Student: The target here is a bacterial RNA polymerase sigma factor, and the binder covers a mostly helical surface on it: greasy patches of Phe, Leu, Ile, Val and Met, edged with charged Arg and Glu. The binder is a 64-residue minibinder made of three helices.
Target sequence: MSDESRQDGDLITRILAGESNLFGVLVGKYERLVFSYLLPQVRNLQEVEDLAQETFLRAYRHLAGFDTSRKFSAWLLAIARNLLVDRFRKNSQAAASQESYQEMLATQGPFPVLGDPQRQVEIQEEFRRTFRNILSLPEDYKVPLMMRIMQDLSYEEIAENLELPLQTVKNRIFKARQMLRAKRKAEHDL
Starting binder sequence: MTFEELFEEFRRRVEEEGEDYLDTFLDIIRKYMDLSREIDREQRGGLSLAEYILQRISEREGRR

Structure prediction before any mutation:
Amino acid sequence: MSDESRQDGDLITRILAGESNLFGVLVGKYERLVFSYLLPQVRNLQEVEDLAQETFLRAYRHLAGFDTSRKFSAWLLAIARNLLVDRFRKNSQAAASQESYQEMLATQGPFPVLGDPQRQVEIQEEFRRTFRNILSLPEDYKVPLMMRIMQDLSYEEIAENLELPLQTVKNRIFKARQMLRAKRKAEHDL
Amino acid sequence: MTFEELFEEFRRRVEEEGEDYLDTFLDIIRKYMDLSREIDREQRGGLSLAEYILQRISEREGRR
């Protein structure tokens, strides 16, 4: 385990012993990781913020159950994943179907609608399509891609955080980029 | 910096400087996230996420 994991374990021991303010150190340390995990999987930025807040609050509530032989970051992302599963189930029911929910993600996503309609430039439309193409990638591909980009994590760090083999992470990031390039090429060949 | 300024940076880098489309797009998305976190801080009344979470923890523990 890394020095980072030892530091986290030491912090957690002190938090559980009553120094609850030290949980803020863990929040500050892992905020960007949690955001990068959530961003490609929700419909808007407010939802990212809400889920990030709930992830940390739930982590605090269940902190005594954390297995110190595991990486805290991986445990934290498992909490975030569980919250996403619950949110997806609720949103799919509200949206009438899972297909309707996926279409809503593709059209609304966490990024604003860009541009003045009167500045109708082709590259603006390509930008929106690329954003939709990322959101349409399977989770196994879009999450490690976004963690690489957003957090500037090494492949090794991503593998540790997602609890995946290193080569799997490398292959998924490569494949994610290939899928996006293929989608863009197909769109140009209309 | 605004979201429109980020898009103009993207357009310039791809169309005028010849940078790779996908690599430039992903870099712009990273910058967009940095901007959005500043907006989130304002929505929390200027508190960092850590400060906000600690406040929420304190409120729950203090309500016994």
What touches what?

Tutor: Binder helix 1 lies near the target's Ile123 and Phe127. Helix 2 crosses the middle, from Arg181 and Arg184 past Phe127 and Ile149 to Phe35 and Glu49. Helix 3 packs along Phe23, Val27 and Phe56. Keep in mind that the structures are computed, and that every effect on binding described here comes from a prediction model, not from a laboratory test.

Student: The first mutant is F10T+Y21K+Y32R+S36D, one mutation in helix 1 and three in helix 2. How does it compare with the start?

Tutor: Its predicted affinity is lower, so the start remains the running best. Binder Tyr21 packs on the target's Glu126, Thr130 and Arg184 and hydrogen-bonds to Thr130 and to the backbone of Glu126 and Phe127; Lys21 keeps only Arg184. Thr10 loses Ile123, and Arg32 loses Leu45, while Asp36 still meets Leu45. A likely factor is that Lys21 sits by a target residue of its own charge, but four mutations together leave the blame unassigned.

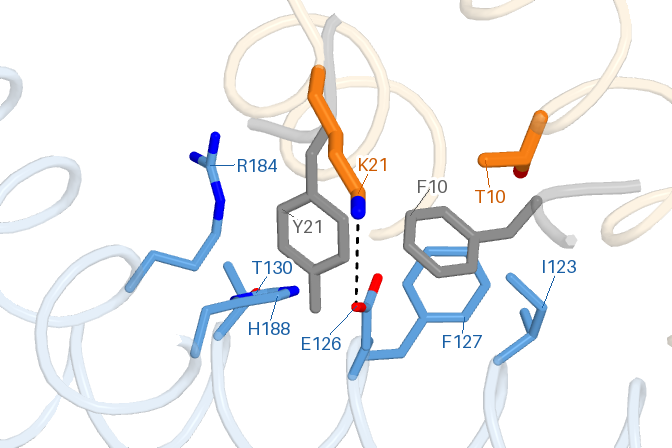
Y21K and F10T, old side chains in gray and new ones in orange, with the target's Ile123, Glu126, Phe127, Thr130 and Arg184 in blue. In every panel, a dashed line is a polar contact in that particular model; the text follows the consensus of the predictions, so the two can differ.

Student: Next, from the same start, is Y21F+D40L, both in helix 2. What happens?

Tutor: The modelled interaction gets stronger, and this mutant becomes the running best. Phe21 gives up the tyrosine's hydrogen bonds but keeps its packing on Glu126, Thr130 and Arg184. Asp40 sits near the target's Glu49, a like charge; Leu40 packs on Phe35, Leu45 and Glu49 instead. Removing that repulsion and adding greasy contact probably helps, though the two mutations aren't tested apart.

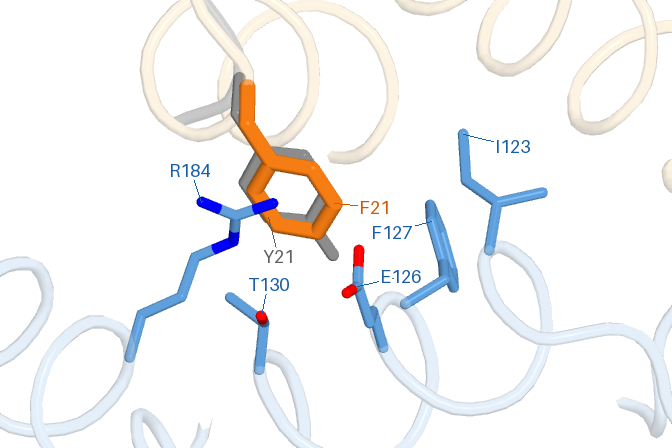
Y21F beside the target's Ile123, Glu126, Phe127, Thr130 and Arg184.

Student: On top of that, take F21N+L22I+I28K in helix 2 and L49H in helix 3. Is that better or worse?

Tutor: It is predicted to be strongly damaging, and the running best stands. Asn21 keeps only a faint touch on Arg184, and Lys28 loses the packing Ile28 had on the target's Phe127. Ile22 still reaches Leu180 and Arg181. His49 keeps Val27, Glu31 and Phe56 and even gains a hydrogen bond to Glu31. The loss of greasy contact at 21 and 28 may explain much of the drop, but no single mutation is isolated.

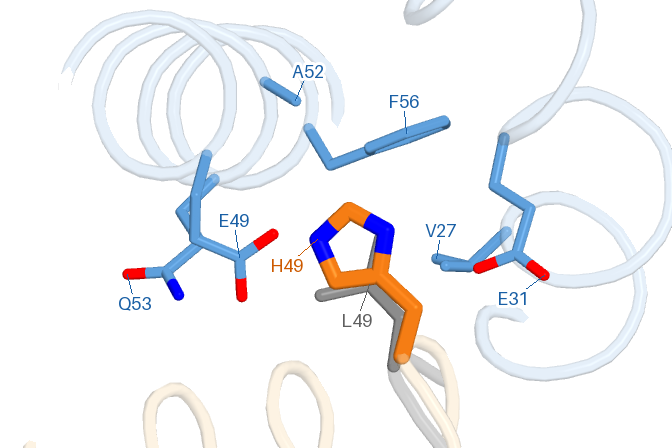
L49H beside the target's Val27, Glu31, Glu49, Ala52, Gln53 and Phe56.

Student: The next mutant is E4A in helix 1 with L26F+S36L+R37M in helix 2. Where does it land?

Tutor: Predicted affinity increases, so this mutant is the new running best. Phe26 keeps Ile149 and adds the target's Arg177 and Leu180. Leu36 holds Leu45 and trades Phe35 for Phe111. Met37 still packs on Glu31, Arg32 and Phe35, but loses Arg37's salt bridge with Glu31 along with its like charge near Arg32. Residue 4 has almost no contact either way. The larger greasy surface probably contributes, though the credit can't be divided.

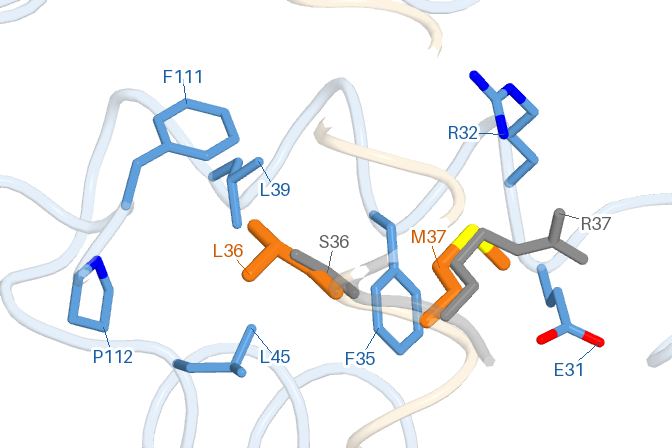
R37M and S36L beside the target's Glu31, Arg32, Phe35, Leu39, Leu45, Phe111 and Pro112.

Student: Now D20E in the loop before helix 2, M33I and R44E in helix 2, and L49F in helix 3. What does the model say?

Tutor: The modelled interaction gets much weaker, and the running best is unchanged. Glu20 keeps the salt bridge with the target's Arg181, and Ile33 keeps its packing on Arg32, Phe35 and Met150. Phe49 touches more residues than Leu49 did. Arg44, however, has a salt bridge with Glu49, and Glu44 puts a like charge there. That reversal is a plausible cause, but the larger Phe49 could also matter.

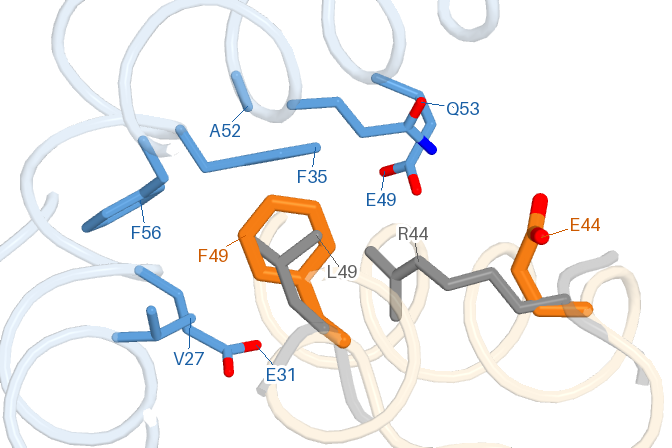
L49F and R44E beside the target's Val27, Glu31, Phe35, Glu49, Ala52, Gln53 and Phe56.

Student: Then there's F3Y+F10M, both in helix 1. Any effect?

Tutor: It is predicted to be tolerated, with affinity about level, so the running best stays. Tyr3 packs on the target's Leu114, which Phe3 only grazes. Met10 keeps both Ile123 and Phe127, presumably because it is also large and greasy.

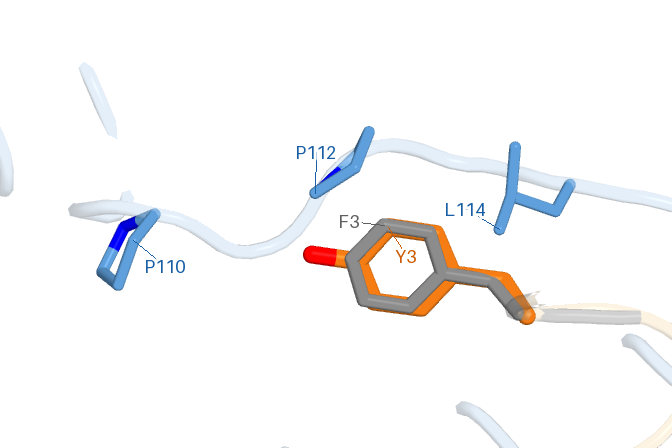
F3Y beside the target's Pro110, Pro112 and Leu114.

Student: What about I29L+R30E, side by side in helix 2?

Tutor: Predicted affinity hardly moves, and the running best is kept. Leu29 holds the same four target residues as Ile29: Phe127, Phe131, Met146 and Ile149. Glu30 loses Arg30's hydrogen bond to the backbone of Ile149 and its packing on Met150. The bond from the binder's own backbone at 30 to Arg32 remains. The side chain at 30 seems to matter little here.

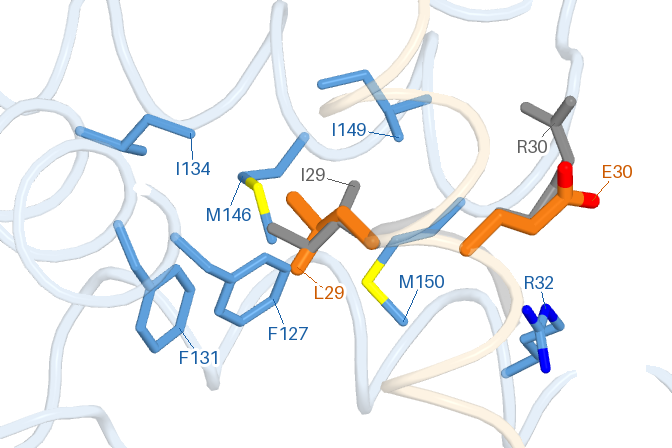
I29L and R30E beside the target's Arg32, Phe127, Phe131, Ile134, Met146, Ile149 and Met150.

Student: The next mutant spans the binder: F7Y in helix 1, D20L in the loop, Y32R in helix 2 and Y52I in helix 3. How does it do?

Tutor: It is predicted to be damaging, and the running best holds. Tyr7 shifts from the target's Gln124 and Phe127 to Leu114. Leu20 has no salt bridge with Arg181. Arg32 gains hydrogen bonds to the backbone of Pro110 and Phe111 but drops Phe127, and Ile52 only brushes Gln53. Losing an opposite-charge pair at 20 may hurt, but the four effects can't be separated.

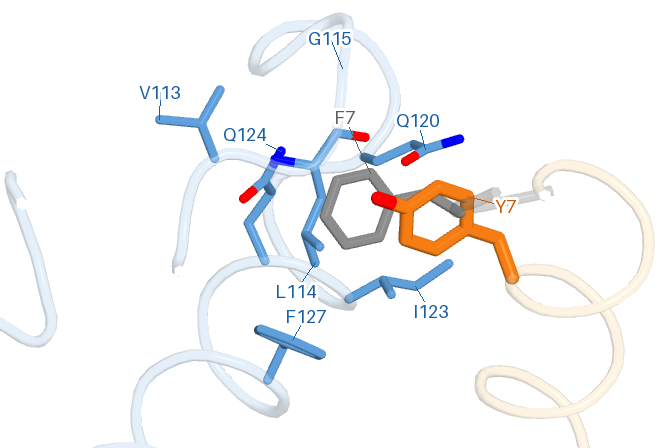
F7Y beside the target's Val113, Leu114, Gly115, Gln120, Ile123, Gln124 and Phe127.

Student: And F10M+M33L, in helices 1 and 2?

Tutor: No real change: predicted affinity is about equal, and the running best remains. Met10 again keeps Ile123 and Phe127. Leu33 stays on the target's Arg32 and Met150 but lets go of Phe35. Both swaps exchange one greasy side chain for another, which probably explains the tolerance.

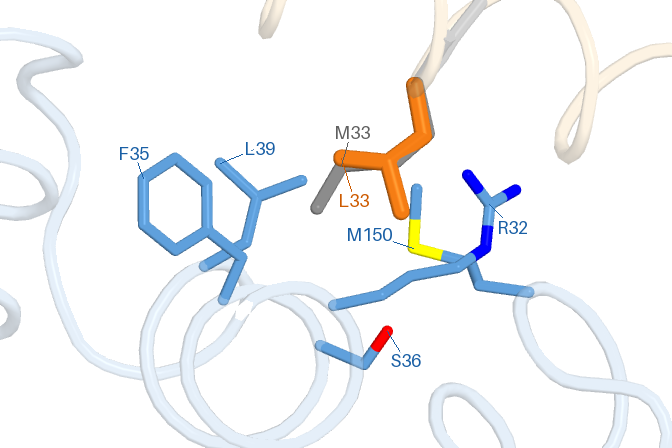
M33L beside the target's Arg32, Phe35, Ser36, Leu39 and Met150.

Student: Helix 3 next, with L49N+I53V. What is the result?

Tutor: Predicted affinity decreases, so the running best is not replaced. Asn49 hydrogen-bonds to the target's Glu31 and still packs on Val27, but loses Phe56. The shorter Val53 keeps Phe23, Val27 and Phe56 while losing Gln53 and Leu57. Less greasy contact is the likely reason, shared between the two in unknown proportion.

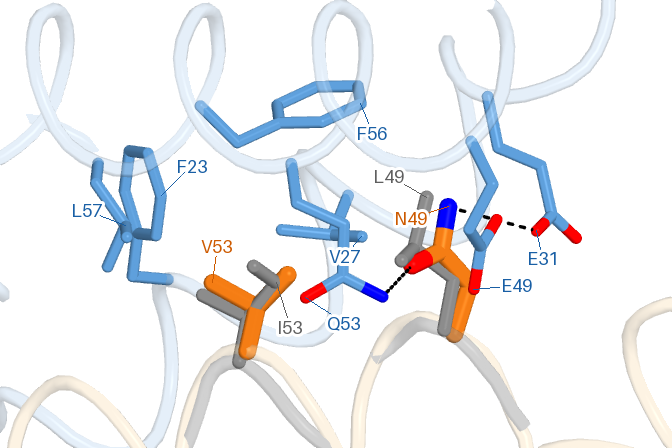
I53V and L49N beside the target's Phe23, Val27, Glu31, Glu49, Gln53, Phe56 and Leu57.

Student: How about R11Y in helix 1 with D34K in helix 2?

Tutor: The modelled interaction gets weaker, and the running best stays put. Tyr11 keeps Ile123 and adds the target's Gln120, so its contacts don't suggest a loss. Asp34 has a salt bridge with Arg32, whereas Lys34 carries the same charge as Arg32 and makes no steady contact. That lost attraction is the likelier cause, though not a proven one.

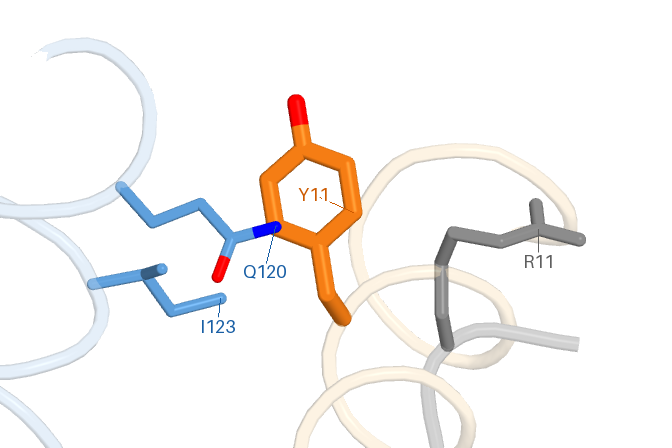
R11Y beside the target's Gln120 and Ile123.

Student: D23I+Y32I puts two isoleucines into helix 2. Does that help or hurt?

Tutor: Neither, by the model: the pair is predicted to be tolerated, and the running best is retained. Ile23 gives up the salt bridge with the target's Arg181. Ile32 keeps Phe127 but loses Phe111. Asp20 also pairs with Arg181, which may cushion the change at 23.

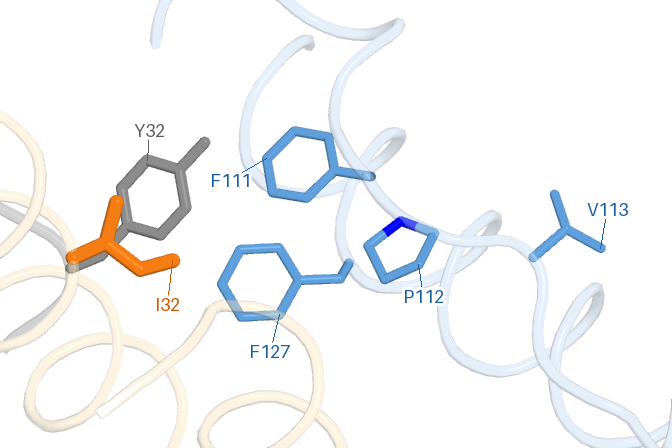
Y32I beside the target's Phe111, Pro112, Val113 and Phe127.

Student: F21Y+L54R brings tyrosine back at 21 and puts an arginine in helix 3. What then?

Tutor: Predicted affinity stays roughly where it is, as does the running best. Tyr21 packs on the target's Glu126 and Arg184 but not Thr130. Arg54 loses Gly24 and only skims Asn21. Position 54 is perhaps peripheral enough to accept a charged residue.

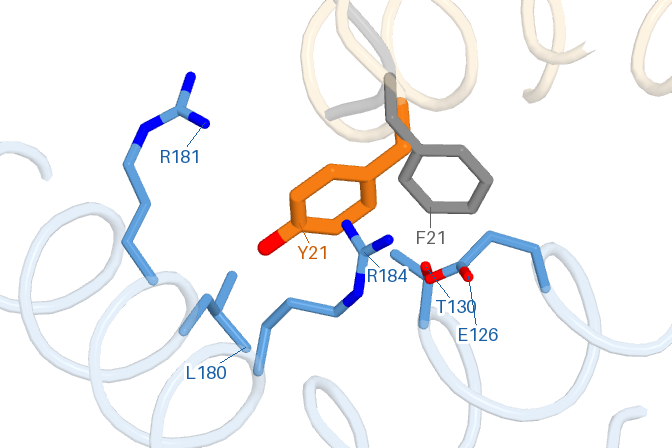
F21Y beside the target's Glu126, Thr130, Leu180, Arg181 and Arg184.

Student: Next come E8S+R11F in helix 1 and I29E+D34Y in helix 2. What is predicted?

Tutor: Lower affinity, so the running best survives. Glu29 abandons the target's Phe127, Phe131, Met146 and Ile149 for a hydrogen bond to Tyr101. Tyr34 loses the salt bridge with Arg32. Phe11 adds Leu114 and Gln120 to Ile123, and residue 8 has only slight contact before and after. A charge replacing a greasy side chain at 29 is a reasonable suspect, with the change at 34 another.

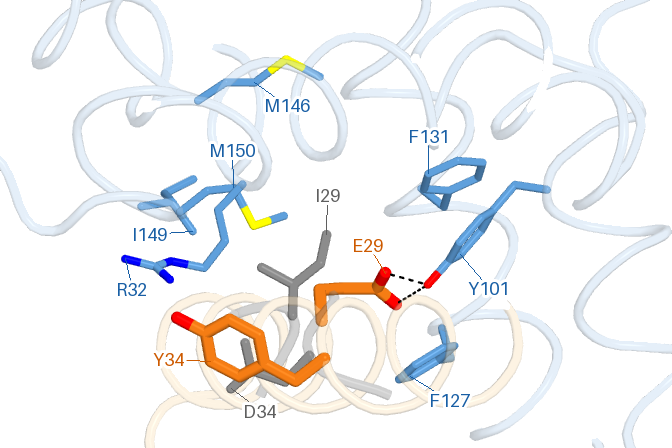
I29E and D34Y beside the target's Arg32, Tyr101, Phe127, Phe131, Met146, Ile149 and Met150.

Student: What does F25P in helix 2 do, together with L54Y in helix 3?

Tutor: It is predicted to be severely damaging, and the running best is untouched. Phe25 packs on the target's Phe127, Thr130, Phe131 and Ile134; Pro25 leaves only faint touches on Glu126 and Thr130. Tyr54 still packs on Asn21. Proline tends to disrupt helices, so F25P is the likelier culprit, although the two come as a pair.

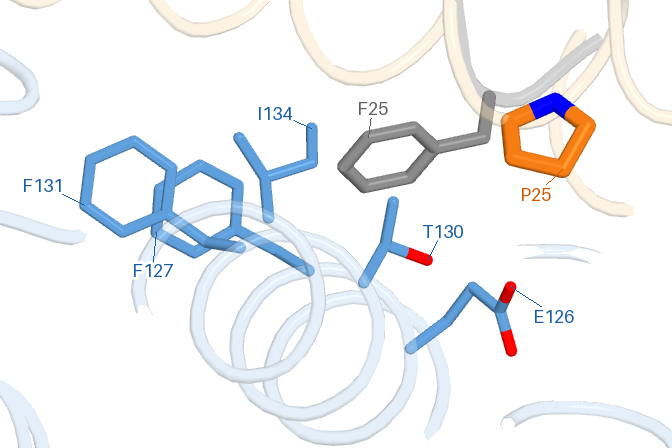
F25P beside the target's Glu126, Phe127, Thr130, Phe131 and Ile134.

Student: And F21L+L22F+F25L+I29A, all in helix 2?

Tutor: Predicted affinity is about the same, so the running best is still not displaced. Leu21 keeps only the target's Arg184, while Phe22 adds Arg177 to Leu180 and Arg181. Leu25 holds Thr130 and Phe131, and Ala29 packs on Ile149 and Met150. All four remain nonpolar, which may be why the set is tolerated.

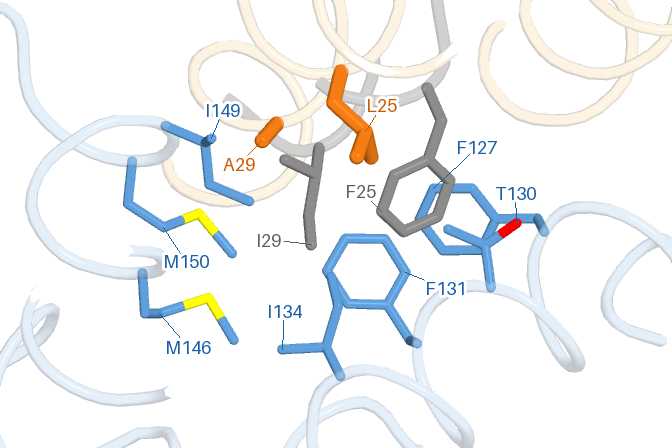
F25L and I29A beside the target's Phe127, Thr130, Phe131, Ile134, Met146, Ile149 and Met150.

Student: So which design finishes on top?

Tutor: The one carrying Y21F+D40L and E4A+L26F+S36L+R37M. Its predicted affinity is much higher than the start's, and its modelled interface is confident.
Final binder sequence: MTFAELFEEFRRRVEEEGEDFLDTFFDIIRKYMDLLMEILREQRGGLSLAEYILQRISEREGRR

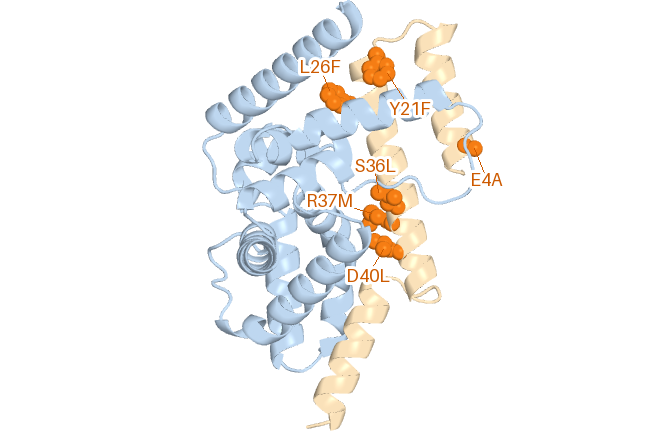
The whole final complex, target in pale blue and binder in pale orange, with side chains that differ from the start as orange spheres.

Student: What does this target want from a binder?

Tutor: The predictions favor a greasy face on helix 2. Position 25 wants a large nonpolar side chain: Phe or Leu, not Pro. Position 29 accepts Ile, Leu or Ala, while Glu appears in a weaker mutant. Position 21 takes Phe, Tyr or Leu, but Lys and Asn both occur in losing sets. Phe26, Leu36, Met37 and Leu40 belong to the improved sets, so keep them, without assuming each one helps.

On helix 3, Leu49 and Ile53 face the target's Val27 and Phe56. His, Phe and Asn at 49 all sit in weaker mutants, so Leu is the safest choice. In helix 1, Met replaces Phe10 without loss, so size and greasiness seem to suffice there.

For charges, the predictions favor keeping Asp34 opposite Arg32 and Arg44 opposite Glu49, and avoiding a like charge beside either. Asp20 is worth keeping opposite Arg181, while the salt bridge from Asp23 looks dispensable. Most of these mutations are tested in company, so treat each lesson as a lead, not a rule.